The target is Cmr5, a CRISPR type III-B/RAMP module-associated protein from Cyanophyceae.

Target sequence: MGGYVIECSLKSLICDREGKTNFKDTRVFKQGLSGSQLHSLSKLLETVPALQRAIELDRTNRYRDAWNTVSDIWRNDSLRYSDKMGDKQESQRFIKAIKVLHRFILDQQGETS

Starting binder: SLMELMKKATDYMLNGGSREEILEVFDRMEDRIRREIEKASGKERRAYERMLRNARRLRRFFLRGGNMSRVLMRLVDLIAESYIDMLELQLN

Co-folded model of the target and the binder:
């Protein structure tokens, strides 16, 4: 579920950057990615070079660390399916990373009330 | 579950779901949140009440014909905050 949040954040940004109202109309969907790639955080990030560069060049390490945390945990199925209390510290780190990264991605888009 | 309903709404918007289908999912989300409020107390109840306020605000923005990319952005934000709140409740 946490990876889904970041996946949707990236897809929303892609829609915004392409001026589309849904993801199926984007060039990324039609021409760029297919199948399981549409659910790959790394592949989706590659389609937004400005965001990828911002994460890679982050001198504070805040967004880079958040990206690495989400990406590493998302690939490691044991944390995706864990509901044990012993996973609390990993889950708190994952939650913090999702909060930071999600907000950063959405801040790449404008918001009006 | 509530998270499955929120995921469904997001999938419909991402994939060009109809206006009527999206509104039906909002109806079901709000009904489910209200039922969770009835069962909850303290911090859990306040989290669900925040979710309900945000869902109602998003529905109103959607109904006013707001820019669909911004409606999508706000829905993703609602999902993220709701997911985070639910995870934090499970850890405490």

The structures and binding effects described here may be plausible, but all were computed and none measured.

## Step 1: Position 81

Relative to the starting design, E81N was predicted to make a better binder. On the binder's fourth helix, E81 had formed a salt bridge with target R103, whereas the neutral asparagine found no steady partner. The contacts did not explain the gain. This design became the template, the best so far and the base for the next mutation.

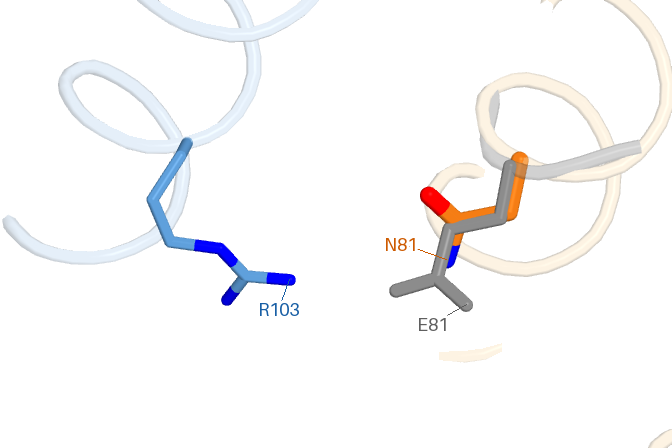
E81N near target R103, with the old side chain in gray, the new one in orange and target residues in blue. In every panel, a dashed line is a polar contact in that particular model; a bond that most other predictions lack is treated as absent in the text.

## Step 2: Position 73

M73R: a better binder, by prediction. Methionine on helix 4 had packed against target L106 and Q109. Arginine kept that packing, added a salt bridge to target D107 and hydrogen-bonded to the backbone of L106 and E111. Its long stem and charged tip probably suited this mix of greasy and polar partners. R73 joined the template.

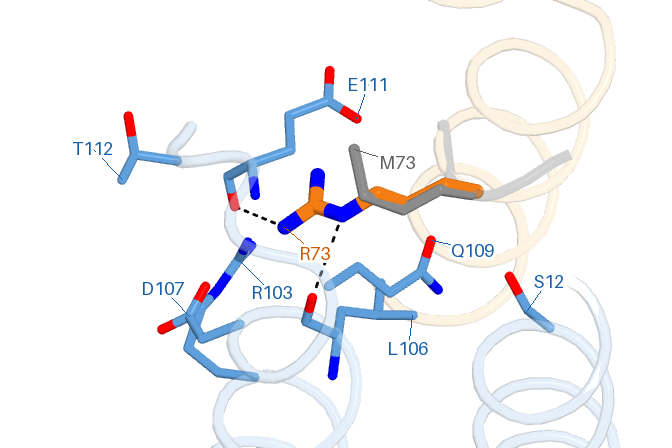
M73R with target residues including L106, D107, Q109 and E111.

## Step 3: Position 11

For D11E, the predicted outcome was a loss of affinity. The aspartate on helix 1 had packed against target Y4 and hydrogen-bonded to it, but glutamate hardly reached the tyrosine. With the charge unchanged, the extra carbon likely put the carboxylate out of position. D11 stayed.

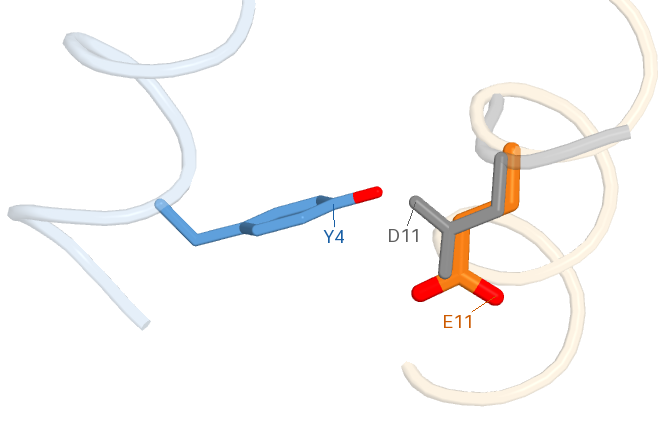
D11E beside target Y4.

## Step 4: Positions 14 and 84

Compared with the template, L14A+I84L made a far poorer binder in the prediction. Binder L14, on helix 1, had rested against target K11 and F23, and I84, on helix 4, against target I98 and K99. The mutant could not be placed reliably on the target. Shrinking one hydrophobic contact and reshaping another could each have hurt, and neither mutation was kept.

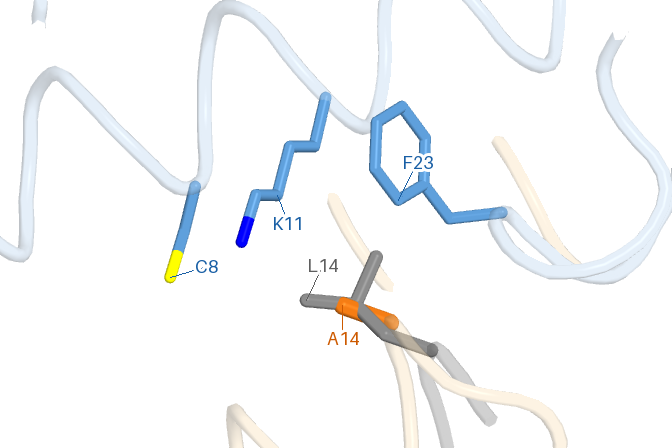
L14A with target C8, K11 and F23.

## Step 5: Position 7

K7E: a worse binder, as modelled. The helix 1 lysine had lain against target M1 and Y4, with a backbone hydrogen bond to Y4. Glutamate only grazed Y4, perhaps because its shorter stem offered the ring less nonpolar surface. A new backbone bond between binder L14 and target K24 did not compensate, and K7 remained.

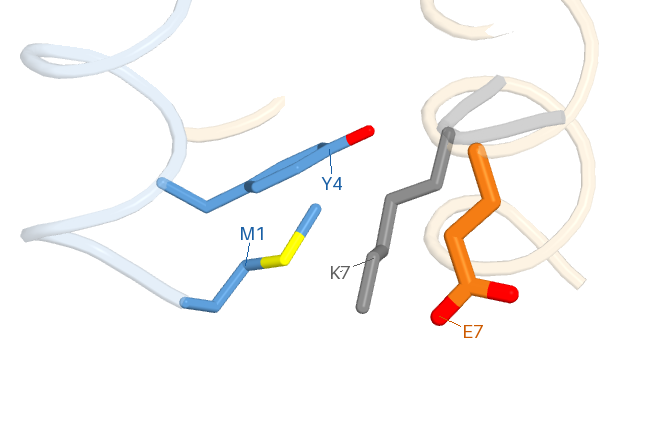
K7E next to target M1 and Y4.

## Step 6: Positions 11, 70 and 91

The prediction for D11E+R70Q+L91I was a drop in affinity. Binder E11 again lost its hold on target Y4, and position 70 only brushed the target's tail with either side chain. At the end of helix 4, I91 kept leucine's packing on target S91, Q92 and I95 but lost K88. Since D11E had been unfavorable alone, the other mutations could not be judged. All were discarded.

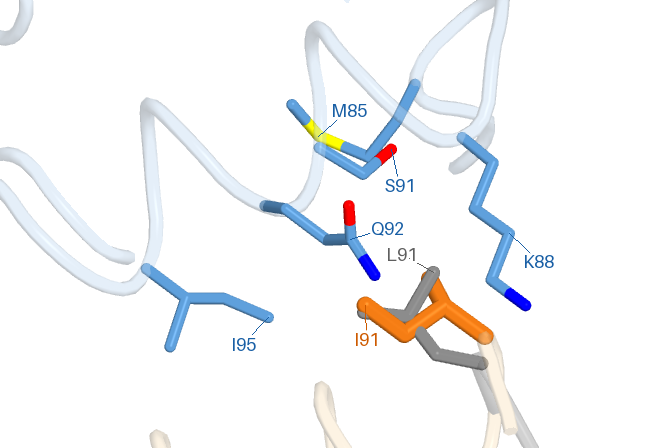
L91I with target residues including K88, S91, Q92 and I95.

## Step 7: Position 79

Against the template, I79W was expected to weaken binding. Isoleucine on helix 4 had touched only target M1, while tryptophan also reached Y4, V5 and C8. However, binder M3 lost its packing on M1, K7 its backbone bond to Y4, and Y83 its packing on V5. The rigid ring seemed to gain contacts by crowding its neighbors, and it was not kept.

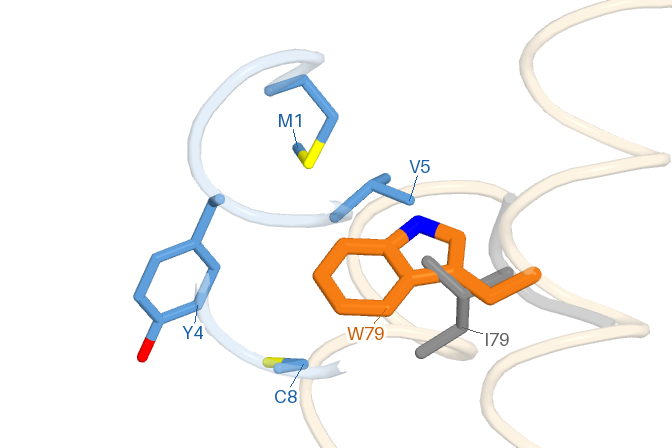
I79W against target M1, Y4, V5 and C8.

## Step 8: Positions 73 and 77

R73M+D77N: lower predicted affinity. Restoring methionine gave up the salt bridge to target D107 and the bonds to the target backbone. One turn along helix 4, N77 still hydrogen-bonded to target H102, but lost aspartate's salt bridge with R103 and its packing on H102 and L106. Undoing step 2 could account for the decline, leaving the share of D77N unknown. The template stood.

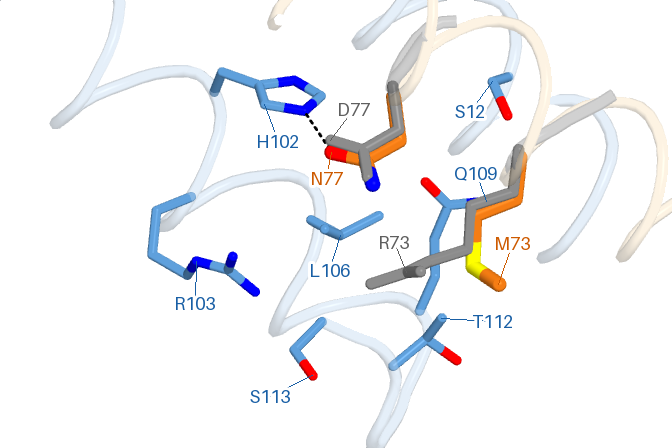
R73M+D77N with target residues including H102, R103, L106 and Q109.

## Step 9: Position 83

For Y83V, the computed result was a loss of affinity. The helix 4 tyrosine had covered target M1, G2 and V5 and hydrogen-bonded to the G2 backbone. Valine held M1 and V5 but lost G2 entirely. Glycine leaves room that a long side chain can fill, and valine was probably too short. Y83 was retained.

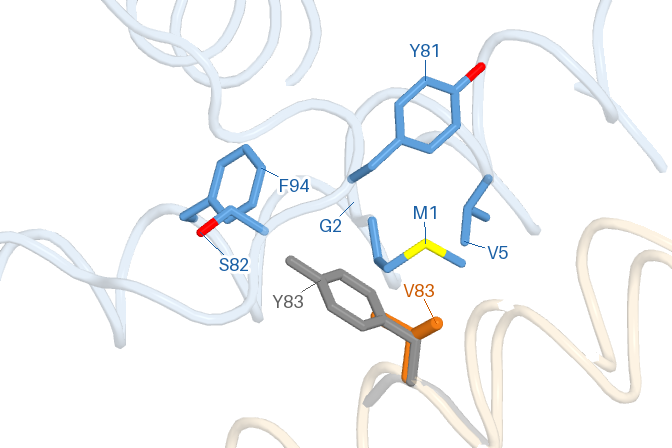
Y83V with target residues including M1, G2 and V5.

## Step 10: Position 69

Relative to the template, S69W was predicted to make a far poorer binder. This helix 4 serine had no steady target contact, yet with tryptophan there was no trustworthy model of the complex. The position may have been too close to the target to accept a bulky ring. Serine stayed.

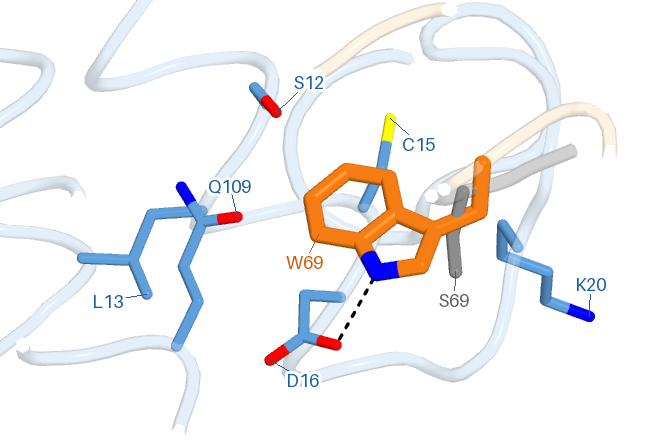
S69W near target residues including S12, C15 and D16.

## Step 11: Positions 26 and 79

F26L+I79M: a better binder in the model. Position 26, on helix 2, made no steady target contact before or after. M79 extended isoleucine's reach from target M1 to Y4, V5 and C8, as tryptophan had, but without the neighboring losses. A flexible chain plausibly fitted where a ring could not, although F26L may also have helped through the binder's fold. Both entered the template.

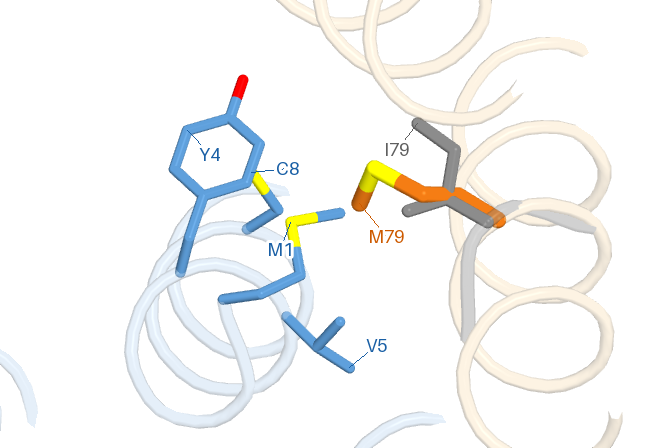
I79M against target M1, Y4, V5 and C8.

## Step 12: Positions 25, 54 and 87

The predicted outcome of V25A+N54D+L87A was a gain of affinity. Positions 25 and 54, on helices 2 and 3, had no steady target contacts in either form. On helix 4, A87 kept leucine's contact with target I95 but lost F94. Binder Y83 gained packing on target I98 and gave up its hydrogen bond to G2. The helix may have settled differently, but no single mutation could be credited. All were carried forward.

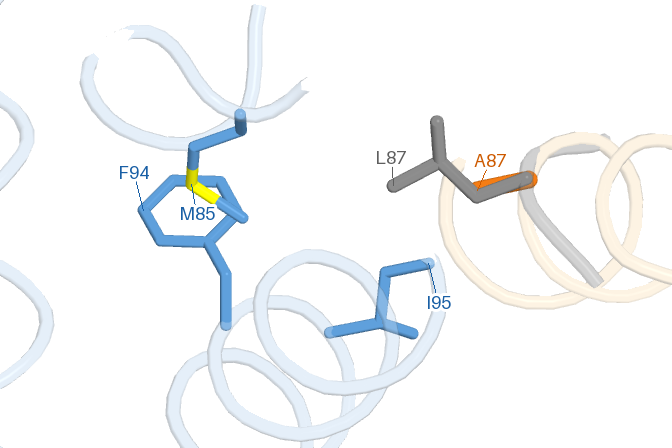
L87A near target M85, F94 and I95.

## Step 13: Position 14

Compared with the template, L14Y was predicted to bind far more weakly. Tyrosine preserved leucine's packing on target C8, K11 and F23 and its backbone bonds to F23 and K24, and added hydrogen bonds to the backbone of C8 and S12. Meanwhile, binder L72 lost target S12. The larger ring may have displaced that neighbor, though the contacts hardly explained so large a fall. L14 remained.

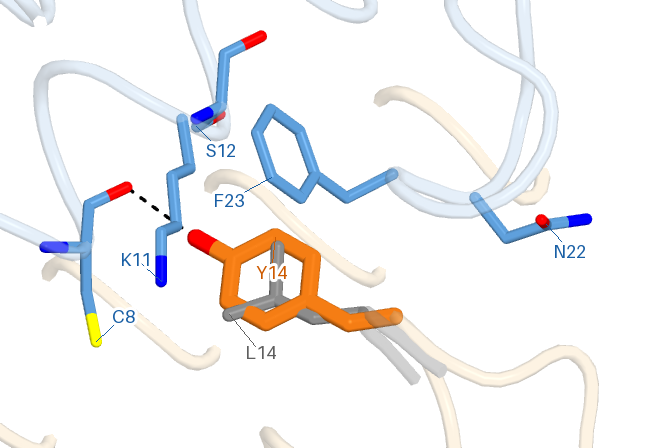
L14Y with target residues including C8, K11, S12 and F23.

## Step 14: Positions 27, 32 and 39

D27E+R32E+K39R: essentially no change in predicted binding. These helix 2 positions made no steady target contact before or after, which probably explained why even a charge reversal was tolerated. The template was left as it was.

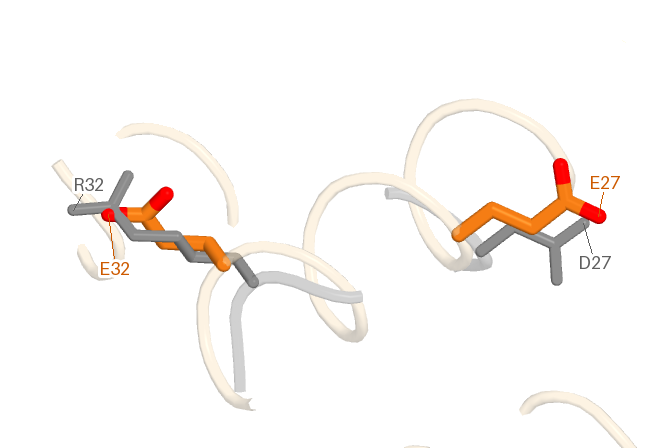
D27E+R32E, with no target residue close enough to be drawn.

## Step 15: Position 41

For S41R, the computed affinity stayed about the same. In this binder loop, neither serine nor arginine engaged the target, so the added charge apparently had nothing to pair with. It was not adopted.

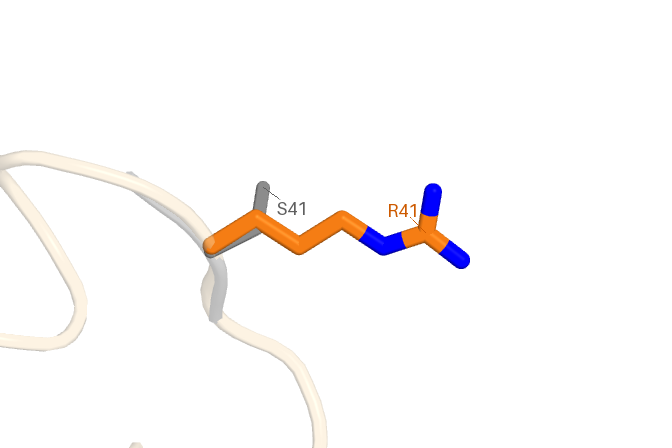
S41R, with no target residue near enough to show.

## Step 16: Positions 68, 76 and 79

Against the template, M68L+V76H+M79Y made a much poorer binder, by prediction. Along helix 4, L68 still packed on target T21. H76 kept target C8 but lost valine's contacts with S9 and L106, and Y79 kept target Y4 and V5 but lost M1 and C8. Two rings a turn apart were probably too bulky here, echoing I79W, but their effects could not be separated. None of the mutations was kept.

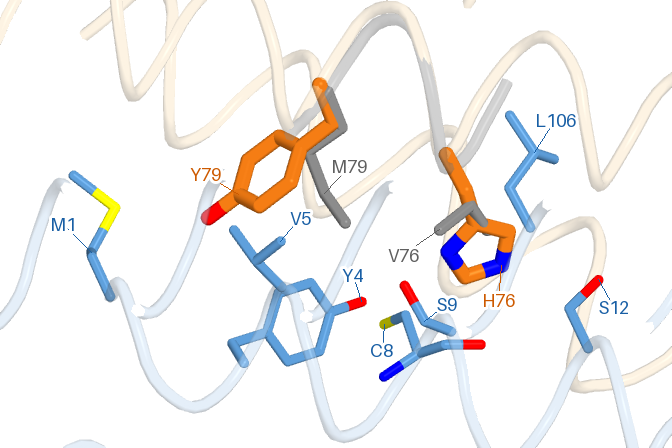
V76H+M79Y with target residues including M1, Y4, V5, C8, S9 and L106.

## Step 17: Positions 7, 83 and 87

K7M+Y83M+A87L: a far worse binder, as computed. M7 kept lysine's contacts with target Y4 and added M1, M83 lost tyrosine's packing on target I98, and L87 touched target I95 just as alanine had. Elsewhere, binder D11 lost its hydrogen bond to Y4, L14 its backbone bond to K24, and M79 its packing on M1. These scattered losses suggested a shift of both contacting helices, with no single mutation clearly responsible. The template was unchanged.

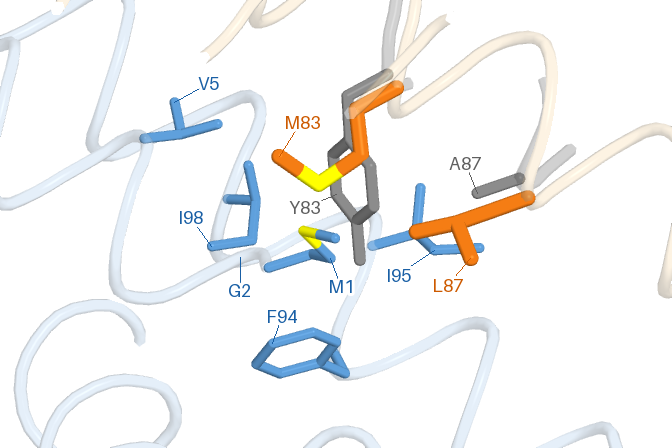
Y83M+A87L with target residues including M1, G2, V5, I95 and I98.

## What the predictions favor

The best design came from step 12 and carried V25A+F26L+N54D+M73R+I79M+E81N+L87A. It was predicted to bind far better than the starting design, with a confidently modelled interface.

Final binder: SLMELMKKATDYMLNGGSREEILEALDRMEDRIRREIEKASGKERRAYERMLRDARRLRRFFLRGGNMSRVLRRLVDLMANSYIDMAELQLN

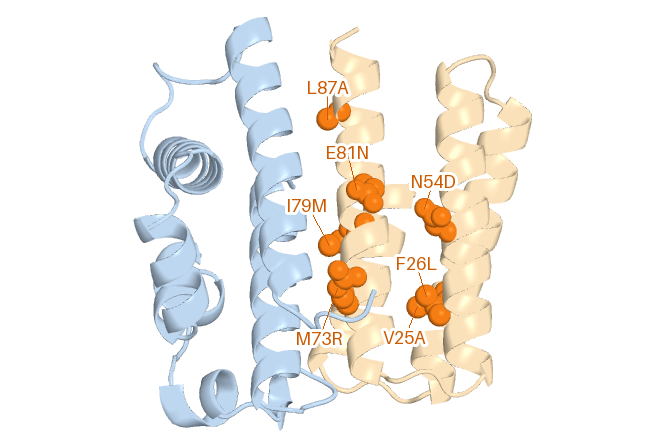
The final complex, with the target in pale blue, the binder in pale orange and side chains that differ from the start as orange spheres.

Binder helices 1 and 4 carried the interface. On helix 1, the predictions favor lysine at 7 and the short aspartate at 11 against target Y4, and leucine at 14 against target C8, K11 and F23.

On helix 4, they favor arginine at 73, facing target L106 and D107, and a large aromatic side chain at 83, over target M1, G2 and V5. With less certainty, since these changed only alongside other mutations, they favor compact valine at 76, aspartate at 77 for target H102 and R103, flexible methionine at 79, isoleucine at 84 and alanine at 87. At 81, neutral asparagine is preferred to a salt-bridging glutamate.

The models argue against bulky rings at 14, 69 and 79, and possibly 76, even when they add contacts. The changes tried at 27, 32, 39 and 41, away from the target, made little predicted difference.